# Fitting an antibody to a PqqD family protein

An asparagine sits between a strand and a helix of the target, an HPr-rel-A system PqqD family protein from Bacteroidota, and both chains of the starting antibody Fv form hydrogen bonds to it. All structures and binding outcomes here are computational estimates, and none has been measured.

Target sequence: MLKIKKNIAISDSGFVFDPGTGDSYTLNPTGLEIIQLIKSGKSYEEILQEMSAKYEMDGESFERYFYDFTSMLKQMRLTENHGED

Starting antibody: VH: EVQLLESGGGLVQPGGSLRLSCGASGFTLEYLAMSWVRQAPQKGLEWVSGISTYRNSTNYADSVKGRFTISRDNSRNTVYLQMNSLRAEDTAIYYCAKELGFAIIQSHNKEDVPWGQGTLVTVSS VL: DIVMTQSPDSLAVSLGERATINCKSSQSLQLKNSKDLFLAWYQQKPGQPPKVLISWASTRASGVPDRFSGSGSGTDFTLTINSLQAEDVAVYFCQQHYSFPHTFGQGTRLEIK

The predicted pose of the binder on its target:
Amino acid sequence: MLKIKKNIAISDSGFVFDPGTGDSYTLNPTGLEIIQLIKSGKSYEEILQEMSAKYEMDGESFERYFYDFTSMLKQMRLTENHGED
Amino acid sequence: EVQLLESGGGLVQPGGSLRLSCGASGFTLEYLAMSWVRQAPQKGLEWVSGISTYRNSTNYADSVKGRFTISRDNSRNTVYLQMNSLRAEDTAIYYCAKELGFAIIQSHNKEDVPWGQGTLVTVSS
Amino acid sequence: DIVMTQSPDSLAVSLGERATINCKSSQSLQLKNSKDLFLAWYQQKPGQPPKVLISWASTRASGVPDRFSGSGSGTDFTLTINSLQAEDVAVYFCQQHYSFPHTFGQGTRLEIK
């Protein structure tokens, strides 16, 4: 299960703050939607289905873009270390 | 401090082969989609190939399909471009860069990854 | 492949004035039901690699001065440089990152008048 660190602050405008590091970030609207779905507890498969249908994109194409984005979140240490699923 | 460095360019005859390398320092390539973009002398930019983090899925410009292969070696923190059956029109400076996606998170505190300085490939008789 | 067309091919603008560069795509760069536009702008100064200025049509990259702004919709996009400075002399490229191959426009050379 992919999870965002619990103490990360995320605004509706896409501003992100990590109080543990003091770092801040900006998300684009698509990135904000993805993170909000992750935080709501939806599974990887639920997020893929919901967002690929919204954007009228086949699930395999969306999965590639989704994975690239979540990989960036891992690089920035915004996810918990067991973010597989 | 965060850098990409291309290498492996040179002079080669038509029909020849070269392998370009793109090494990263100051960060880990494993978590980034990466691309090769080329620029012929005094010309514009042409996207050549990309590699995703998702199962290392690849894409190619039509002009290079079947001749070029992008690959990634995370243990060496390096992306490669294997170029076969080279033609005169492949003459260019080859840059590696982070691929732009459809969702992004931009740090306010850390540098973004700049493009490398490029490596020159000259295909000439 | 999505064709990207820039205009003008070159322009000269006086220091402190506004420069405007246009980019058209052969199809929409907006995902259905998304507000994001998948258009990037790059700056390439003489002898240097390209540098990302703007992505998602209007989002400035880190460290890019706020005199650079991007706008547009659908297939029509604009890079604006307010109060042009000497260091802004460069070639500017647009790139779509909507679908592979991520094609570039032909470039616009900006000079000081």

Antibody residues are marked HC (heavy chain) or LC (light chain), and unmarked residues, such as that asparagine, Asn28, belong to the target. Numbering is sequential along each chain. Each round starts from the parent sequence, the best design so far, and is judged against it.

## Around Asn28 and along the target helices

Q: In round 1, what is the effect of HC p.Ser107Met + LC p.Asp36Ile?

A: The pair is predicted to be damaging and is dropped. LC Asp36, in CDR-L1, rests against Asn28 and Pro29 and hydrogen-bonds to Asn28 and to the side chain and backbone of Thr30. Isoleucine cannot make these bonds and only contacts Thr30. In CDR-H3, HC Met107 keeps Tyr25 and adds Asp23, but HC His108 and HC Asn109 each lose a hydrogen bond to the target backbone. Lost polar contacts are a likely cause, though either replacement could be responsible.

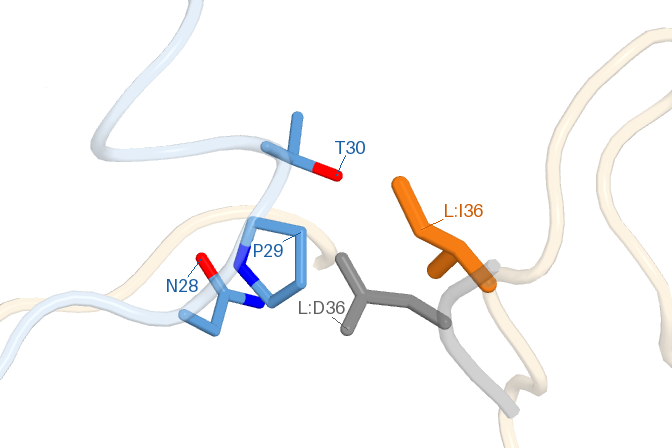
LC p.Asp36Ile is shown with the old side chain in gray, the new one in orange, and target Asn28, Pro29 and Thr30 in blue. Here and below, any dashes link polar atoms that lie close in one sampled model; only those that persist from model to model count as bonds in the text.

Q: How does HC p.Tyr54Phe + LC p.Lys32Glu fare in round 2?

A: It is predicted to be tolerated, with no clear change, so the parent sequence stays. HC Phe54, in CDR-H2, loses tyrosine's hydrogen bond to Glu63 but still lies against Glu63, Arg64 and Tyr67. In CDR-L1, LC Glu32 turns a salt bridge with Glu56 into a meeting of like charges. Both original bonds appear dispensable, perhaps because water competes for them.

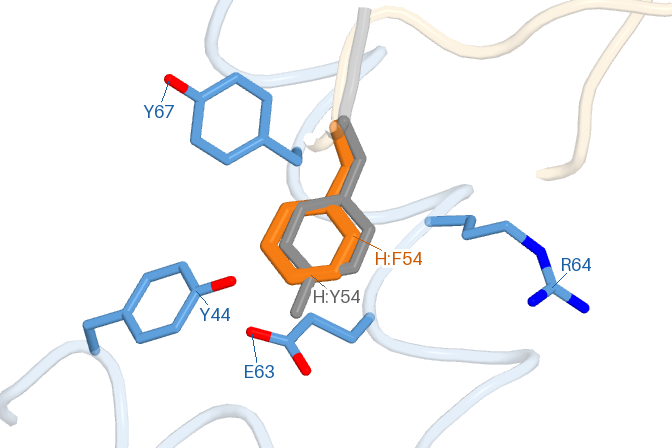
HC p.Tyr54Phe is shown with target Glu63, Arg64 and Tyr67.

Q: Round 3 introduces HC p.Ser57Tyr + HC p.Ile104Arg. What follows?

A: The pair is predicted to be advantageous, and both replacements enter the parent sequence. In CDR-H2, HC Ser57 only grazes Arg64, whereas tyrosine settles against it, as aromatic rings often do with arginine. HC Arg104, in CDR-H3, keeps isoleucine's packing and backbone hydrogen bonds with Asn28. Elsewhere, HC Ala33 gains contact with Asp68. The added packing may explain the gain, but neither replacement can be credited alone.

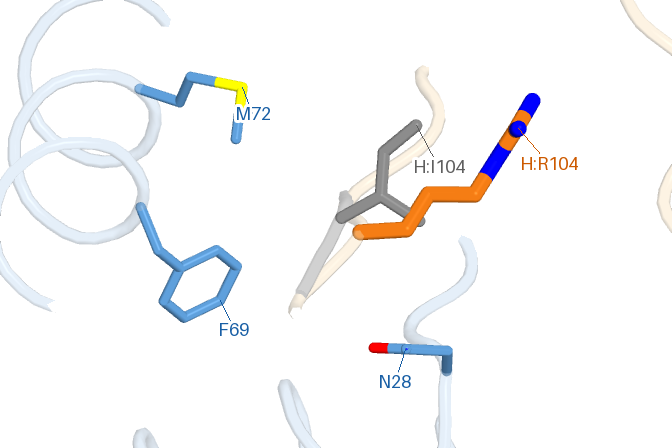
HC p.Ile104Arg is shown with target Asn28, Phe69 and Met72.

Q: What does HC p.Tyr57Phe + LC p.Lys32Gln do in round 4?

A: The predicted effect is neutral, and neither replacement is kept. HC Phe57 retains Arg64 and also meets Glu60, suggesting that the tyrosine hydroxyl is unnecessary. LC Gln32 stays against Glu56 without a salt bridge, a second sign that this charge pair contributes little.

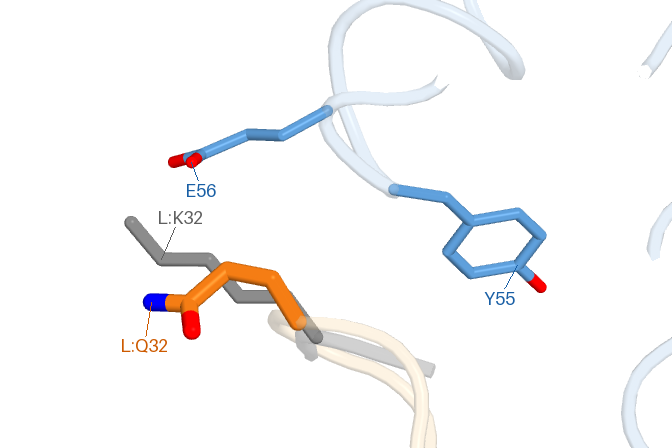
LC p.Lys32Gln is shown with target Tyr55 and Glu56.

## The surface around Thr30 and Tyr65

Q: How does HC p.Tyr31Phe + HC p.Ala103Tyr compare with the parent sequence in round 5?

A: It is predicted to be damaging and is set aside. HC Phe31, in CDR-H1, preserves the contacts with Ser71, Lys74 and Gln75. In CDR-H3, HC Ala103 sits against Thr30 and Phe69, and tyrosine reaches further, to Gly31, Ile34 and Tyr65. However, HC Phe102 loses Phe62, HC Ile105 loses Leu73, and HC Ala33 loses Asp68. The large ring may displace its neighbours, although this round does not separate the two replacements.

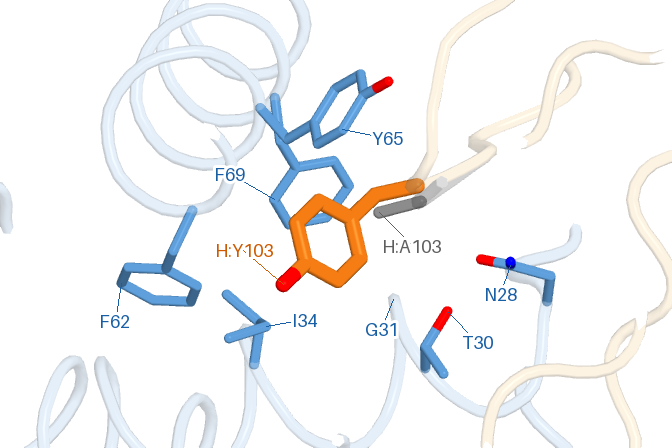
HC p.Ala103Tyr is shown with target Thr30, Gly31, Ile34, Tyr65 and Phe69.

Q: What comes of LC p.Asp36Glu in round 6?

A: This replacement is predicted to be advantageous and is carried forward. Glutamate keeps the hydrogen bonds to Asn28 and Thr30 and the contact with Pro29, though it no longer packs against Asn28. Nearby, LC Lys32 gains Tyr55, while LC Leu31 loses Met57 and LC Asn33 loses its packing with Lys54. A carboxylate suits the exposed backbone amides at the start of a helix, and the longer side chain may reach the Thr30 amide more comfortably.

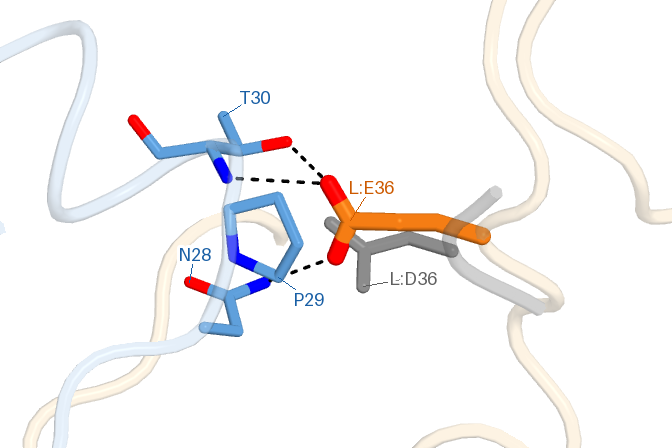
LC p.Asp36Glu is shown with target Asn28, Pro29 and Thr30.

Q: Round 7 brings HC p.Ala103His + LC p.Glu36Val. What is the result?

A: The combination is predicted to be severely damaging and is discarded. HC His103 hydrogen-bonds to Thr30 and adds contacts with Gly31, Ile34, Phe62 and Tyr65. LC Val36 touches Thr30 but forfeits all of glutamate's hydrogen bonds. Among other shifts, HC Ile105 loses Met72 and LC Ser34 loses Tyr55. Crowding, the missing carboxylate, or both could outweigh the new bonds.

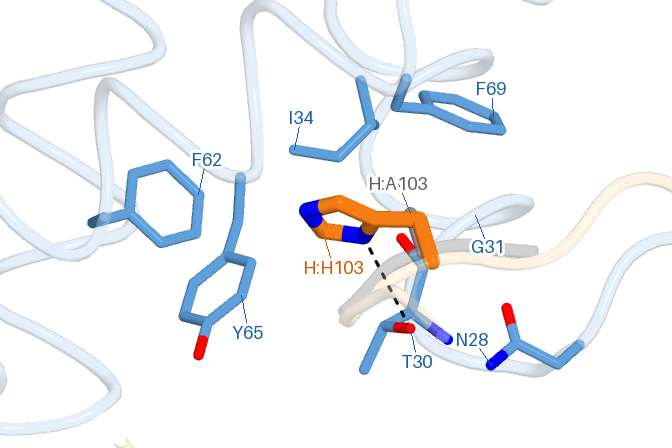
HC p.Ala103His is shown with target Thr30, Gly31, Ile34, Phe62, Tyr65 and Phe69.

Q: How does HC p.Phe102Ile fare in round 8?

A: Isoleucine is predicted to be advantageous and joins the parent sequence. At this CDR-H3 position, both residues contact Thr30, Met57, Phe62 and Tyr65 and bond to Asn28 through their backbone. The contacts therefore do not explain the gain, though a smaller, branched side chain might fit this largely hydrophobic patch with less strain.

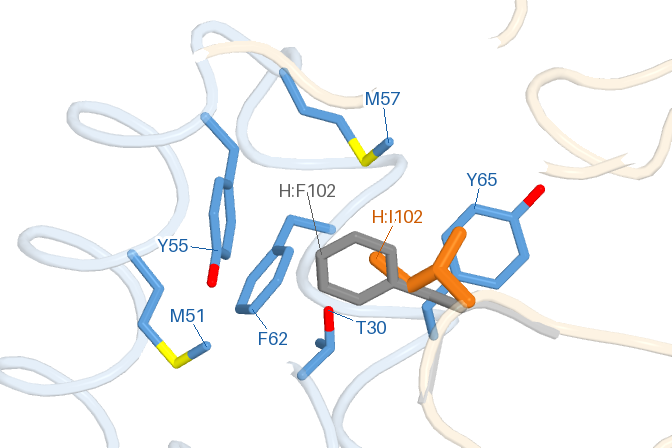
HC p.Phe102Ile is shown with target Thr30, Met57, Phe62 and Tyr65.

Q: What is the effect of LC p.Ser99Val in round 9?

A: Valine is predicted to be tolerated, without clear benefit, and is not retained. Serine at this CDR-L3 position only brushes Tyr65, and valine is similarly marginal against Glu56, Met57 and Tyr65. Nearby gains and losses may cancel: LC Tyr98 bonds to the Glu56 backbone, HC Ile102 trades Met57 for Tyr55, and LC Lys32 loses Tyr55 and Glu56.

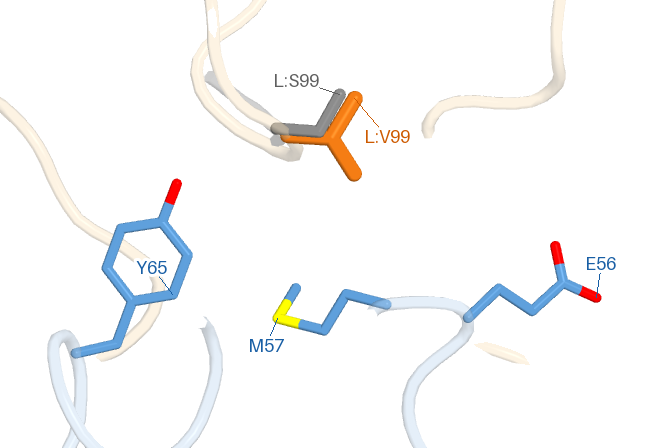
LC p.Ser99Val is shown with target Glu56, Met57 and Tyr65.

Q: In round 10, what does HC p.Ala103Tyr do on its own?

A: It is predicted to be severely damaging, so alanine stays. Tyrosine adds Gly31, Ile34, Tyr65 and Phe66 to alanine's contacts with Thr30 and Phe69, and HC Ile105 again loses Leu73. This time the damage belongs to one replacement. The space between the target helices probably cannot take a ring without unseating the loop, which also fits rounds 5 and 7. More contacts need not mean a better fit.

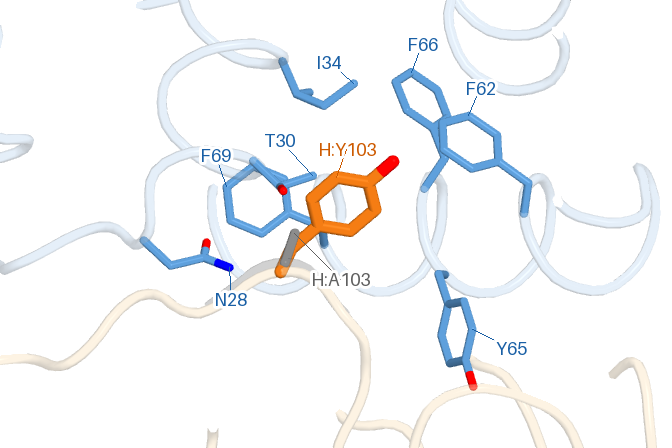
HC p.Ala103Tyr is shown with target Thr30, Ile34, Tyr65, Phe66 and Phe69.

Q: What follows from HC p.Ile102Phe + LC p.Lys32Ser in round 11?

A: Together they are predicted to be damaging, and the parent sequence stands. HC Phe102 meets the same residues as isoleucine, while LC Ser32 gives up lysine's packing with Tyr55 and Glu56 and merely skims Lys54 and Glu56. Undoing round 8 plausibly accounts for the decline, and the serine's share is unknown.

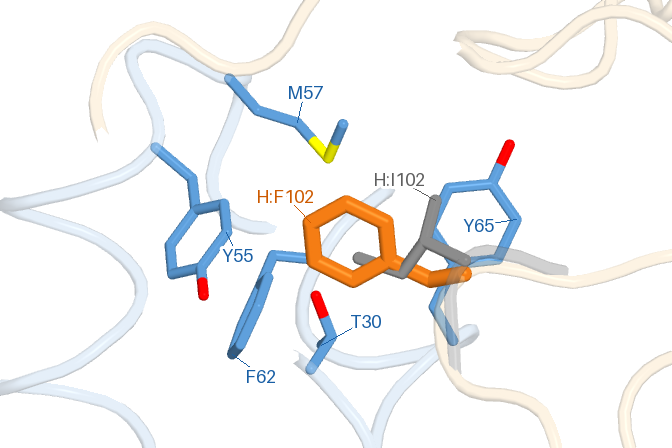
HC p.Ile102Phe is shown with target Thr30, Met57, Phe62 and Tyr65.

## Between the Tyr25 strand and the Phe69 helix

Q: Round 12 makes the replacement HC p.Ile105Ser. What happens?

A: Serine is predicted to be severely damaging and is rejected. HC Ile105, in CDR-H3, nestles among Tyr25, Leu27, Phe69, Met72, Leu73 and Met76, and the small, polar serine keeps only Met76. Asp23 gains a hydrogen bond from HC Asn109 and a salt bridge from HC Lys110, but these apparently cannot make up for an emptied hydrophobic pocket.

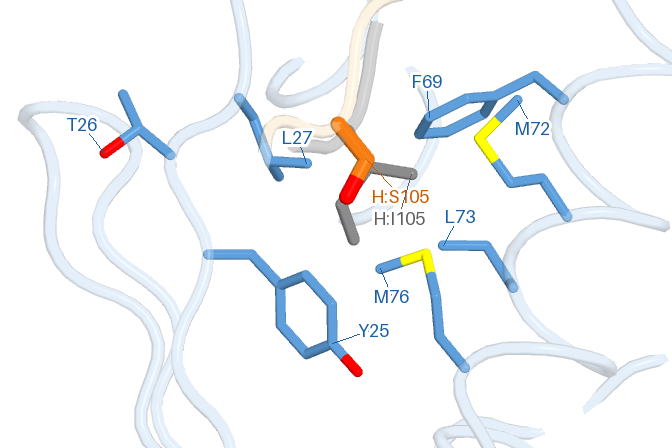
HC p.Ile105Ser is shown with target Tyr25, Leu27, Phe69, Met72, Leu73 and Met76.

Q: How does HC p.Ile105Thr fare in round 13?

A: It too is predicted to be severely damaging, and isoleucine remains. Threonine holds Leu27, Phe69 and Met76 but loses Tyr25, Met72 and Leu73, and the same bonds to Asp23 appear. Since threonine branches as isoleucine does, the pocket seems to need nonpolar volume that branching alone cannot supply.

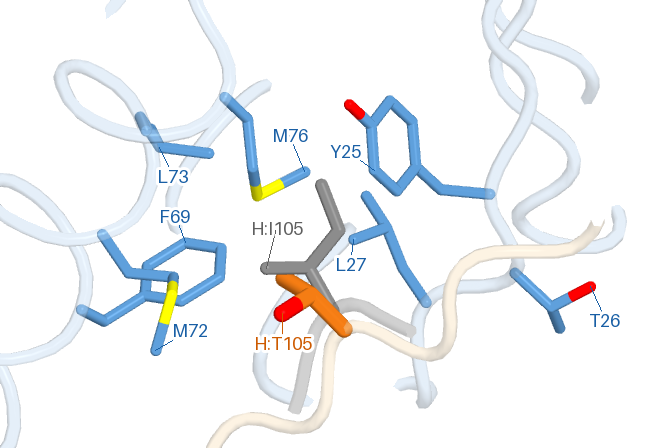
HC p.Ile105Thr is shown with target Tyr25, Leu27, Phe69, Met72, Leu73 and Met76.

## Around Arg64

Q: What does HC p.Ile51Phe + HC p.Tyr57His do in round 14?

A: The pair is predicted to be neutral and is not adopted. In CDR-H2, HC Ile51 scarcely reaches Arg64, and phenylalanine makes no consistent target contact. HC His57 loses tyrosine's packing with Arg64 and only grazes Glu60. HC Tyr54 picks up contact with Arg64, which may compensate.

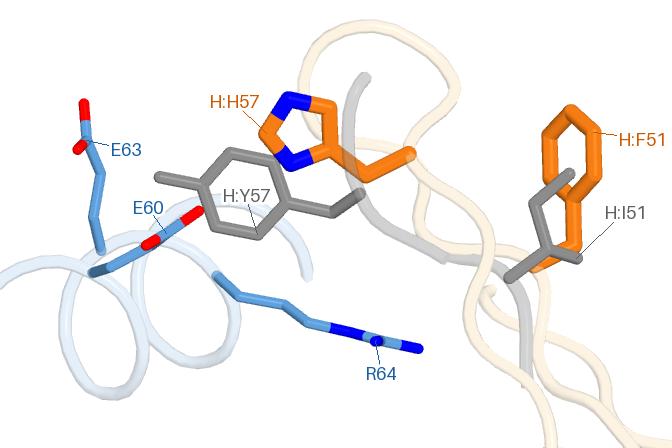
HC p.Ile51Phe + HC p.Tyr57His is shown with target Glu60, Glu63 and Arg64.

Q: What comes of LC p.Phe100Tyr in round 15?

A: Tyrosine is predicted to be tolerated, about level with the parent sequence, which is unchanged. The CDR-L3 ring stays against Tyr65 but loses Arg64, suggesting that either aromatic side chain serves here.

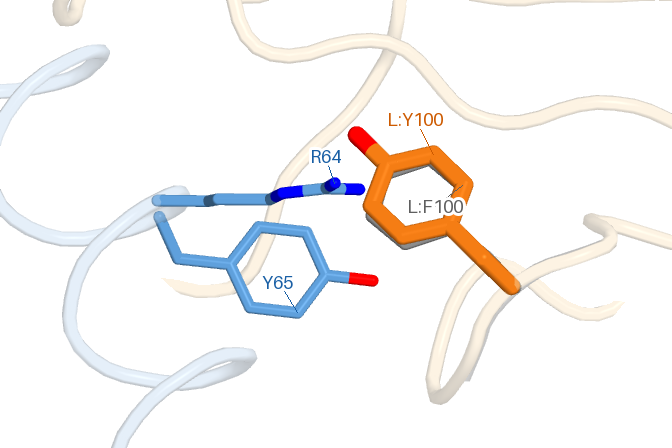
LC p.Phe100Tyr is shown with target Arg64 and Tyr65.

## The whole interface

The best design is the parent sequence from round 8, carrying HC p.Ser57Tyr + HC p.Phe102Ile + HC p.Ile104Arg + LC p.Asp36Glu. It is predicted to be far better than the starting antibody, and its interface is modelled with confidence.

Final antibody: VH: EVQLLESGGGLVQPGGSLRLSCGASGFTLEYLAMSWVRQAPQKGLEWVSGISTYRNYTNYADSVKGRFTISRDNSRNTVYLQMNSLRAEDTAIYYCAKELGIARIQSHNKEDVPWGQGTLVTVSS VL: DIVMTQSPDSLAVSLGERATINCKSSQSLQLKNSKELFLAWYQQKPGQPPKVLISWASTRASGVPDRFSGSGSGTDFTLTINSLQAEDVAVYFCQQHYSFPHTFGQGTRLEIK

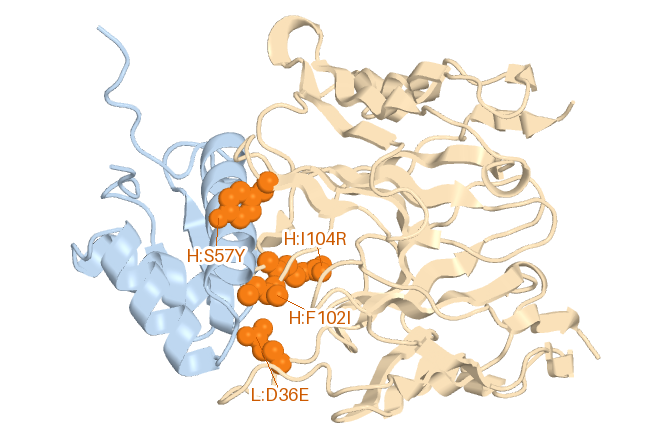
The whole final complex is shown with the target in pale blue, the antibody in pale orange, and side chains that differ from the start as orange spheres.

In the models, CDR-H3 carries much of the interface, pairing its backbone with Ser24, Thr26 and Asn28. The predictions favor a sizeable nonpolar side chain at HC 105, a small alanine at HC 103, and isoleucine over phenylalanine at HC 102. At LC 36 they favor a carboxylate facing Asn28 and Thr30, with glutamate ahead of aspartate. HC Tyr57 and HC Arg104 are favored as a pair, although other rings at HC 57 appear acceptable. There is also some latitude at HC 51, HC 54, LC 32, LC 99 and LC 100.

The predictions argue against small polar residues at HC 105 and bulky rings at HC 103. Nonpolar residues at LC 36 also look unfavorable, though that evidence comes only from paired replacements.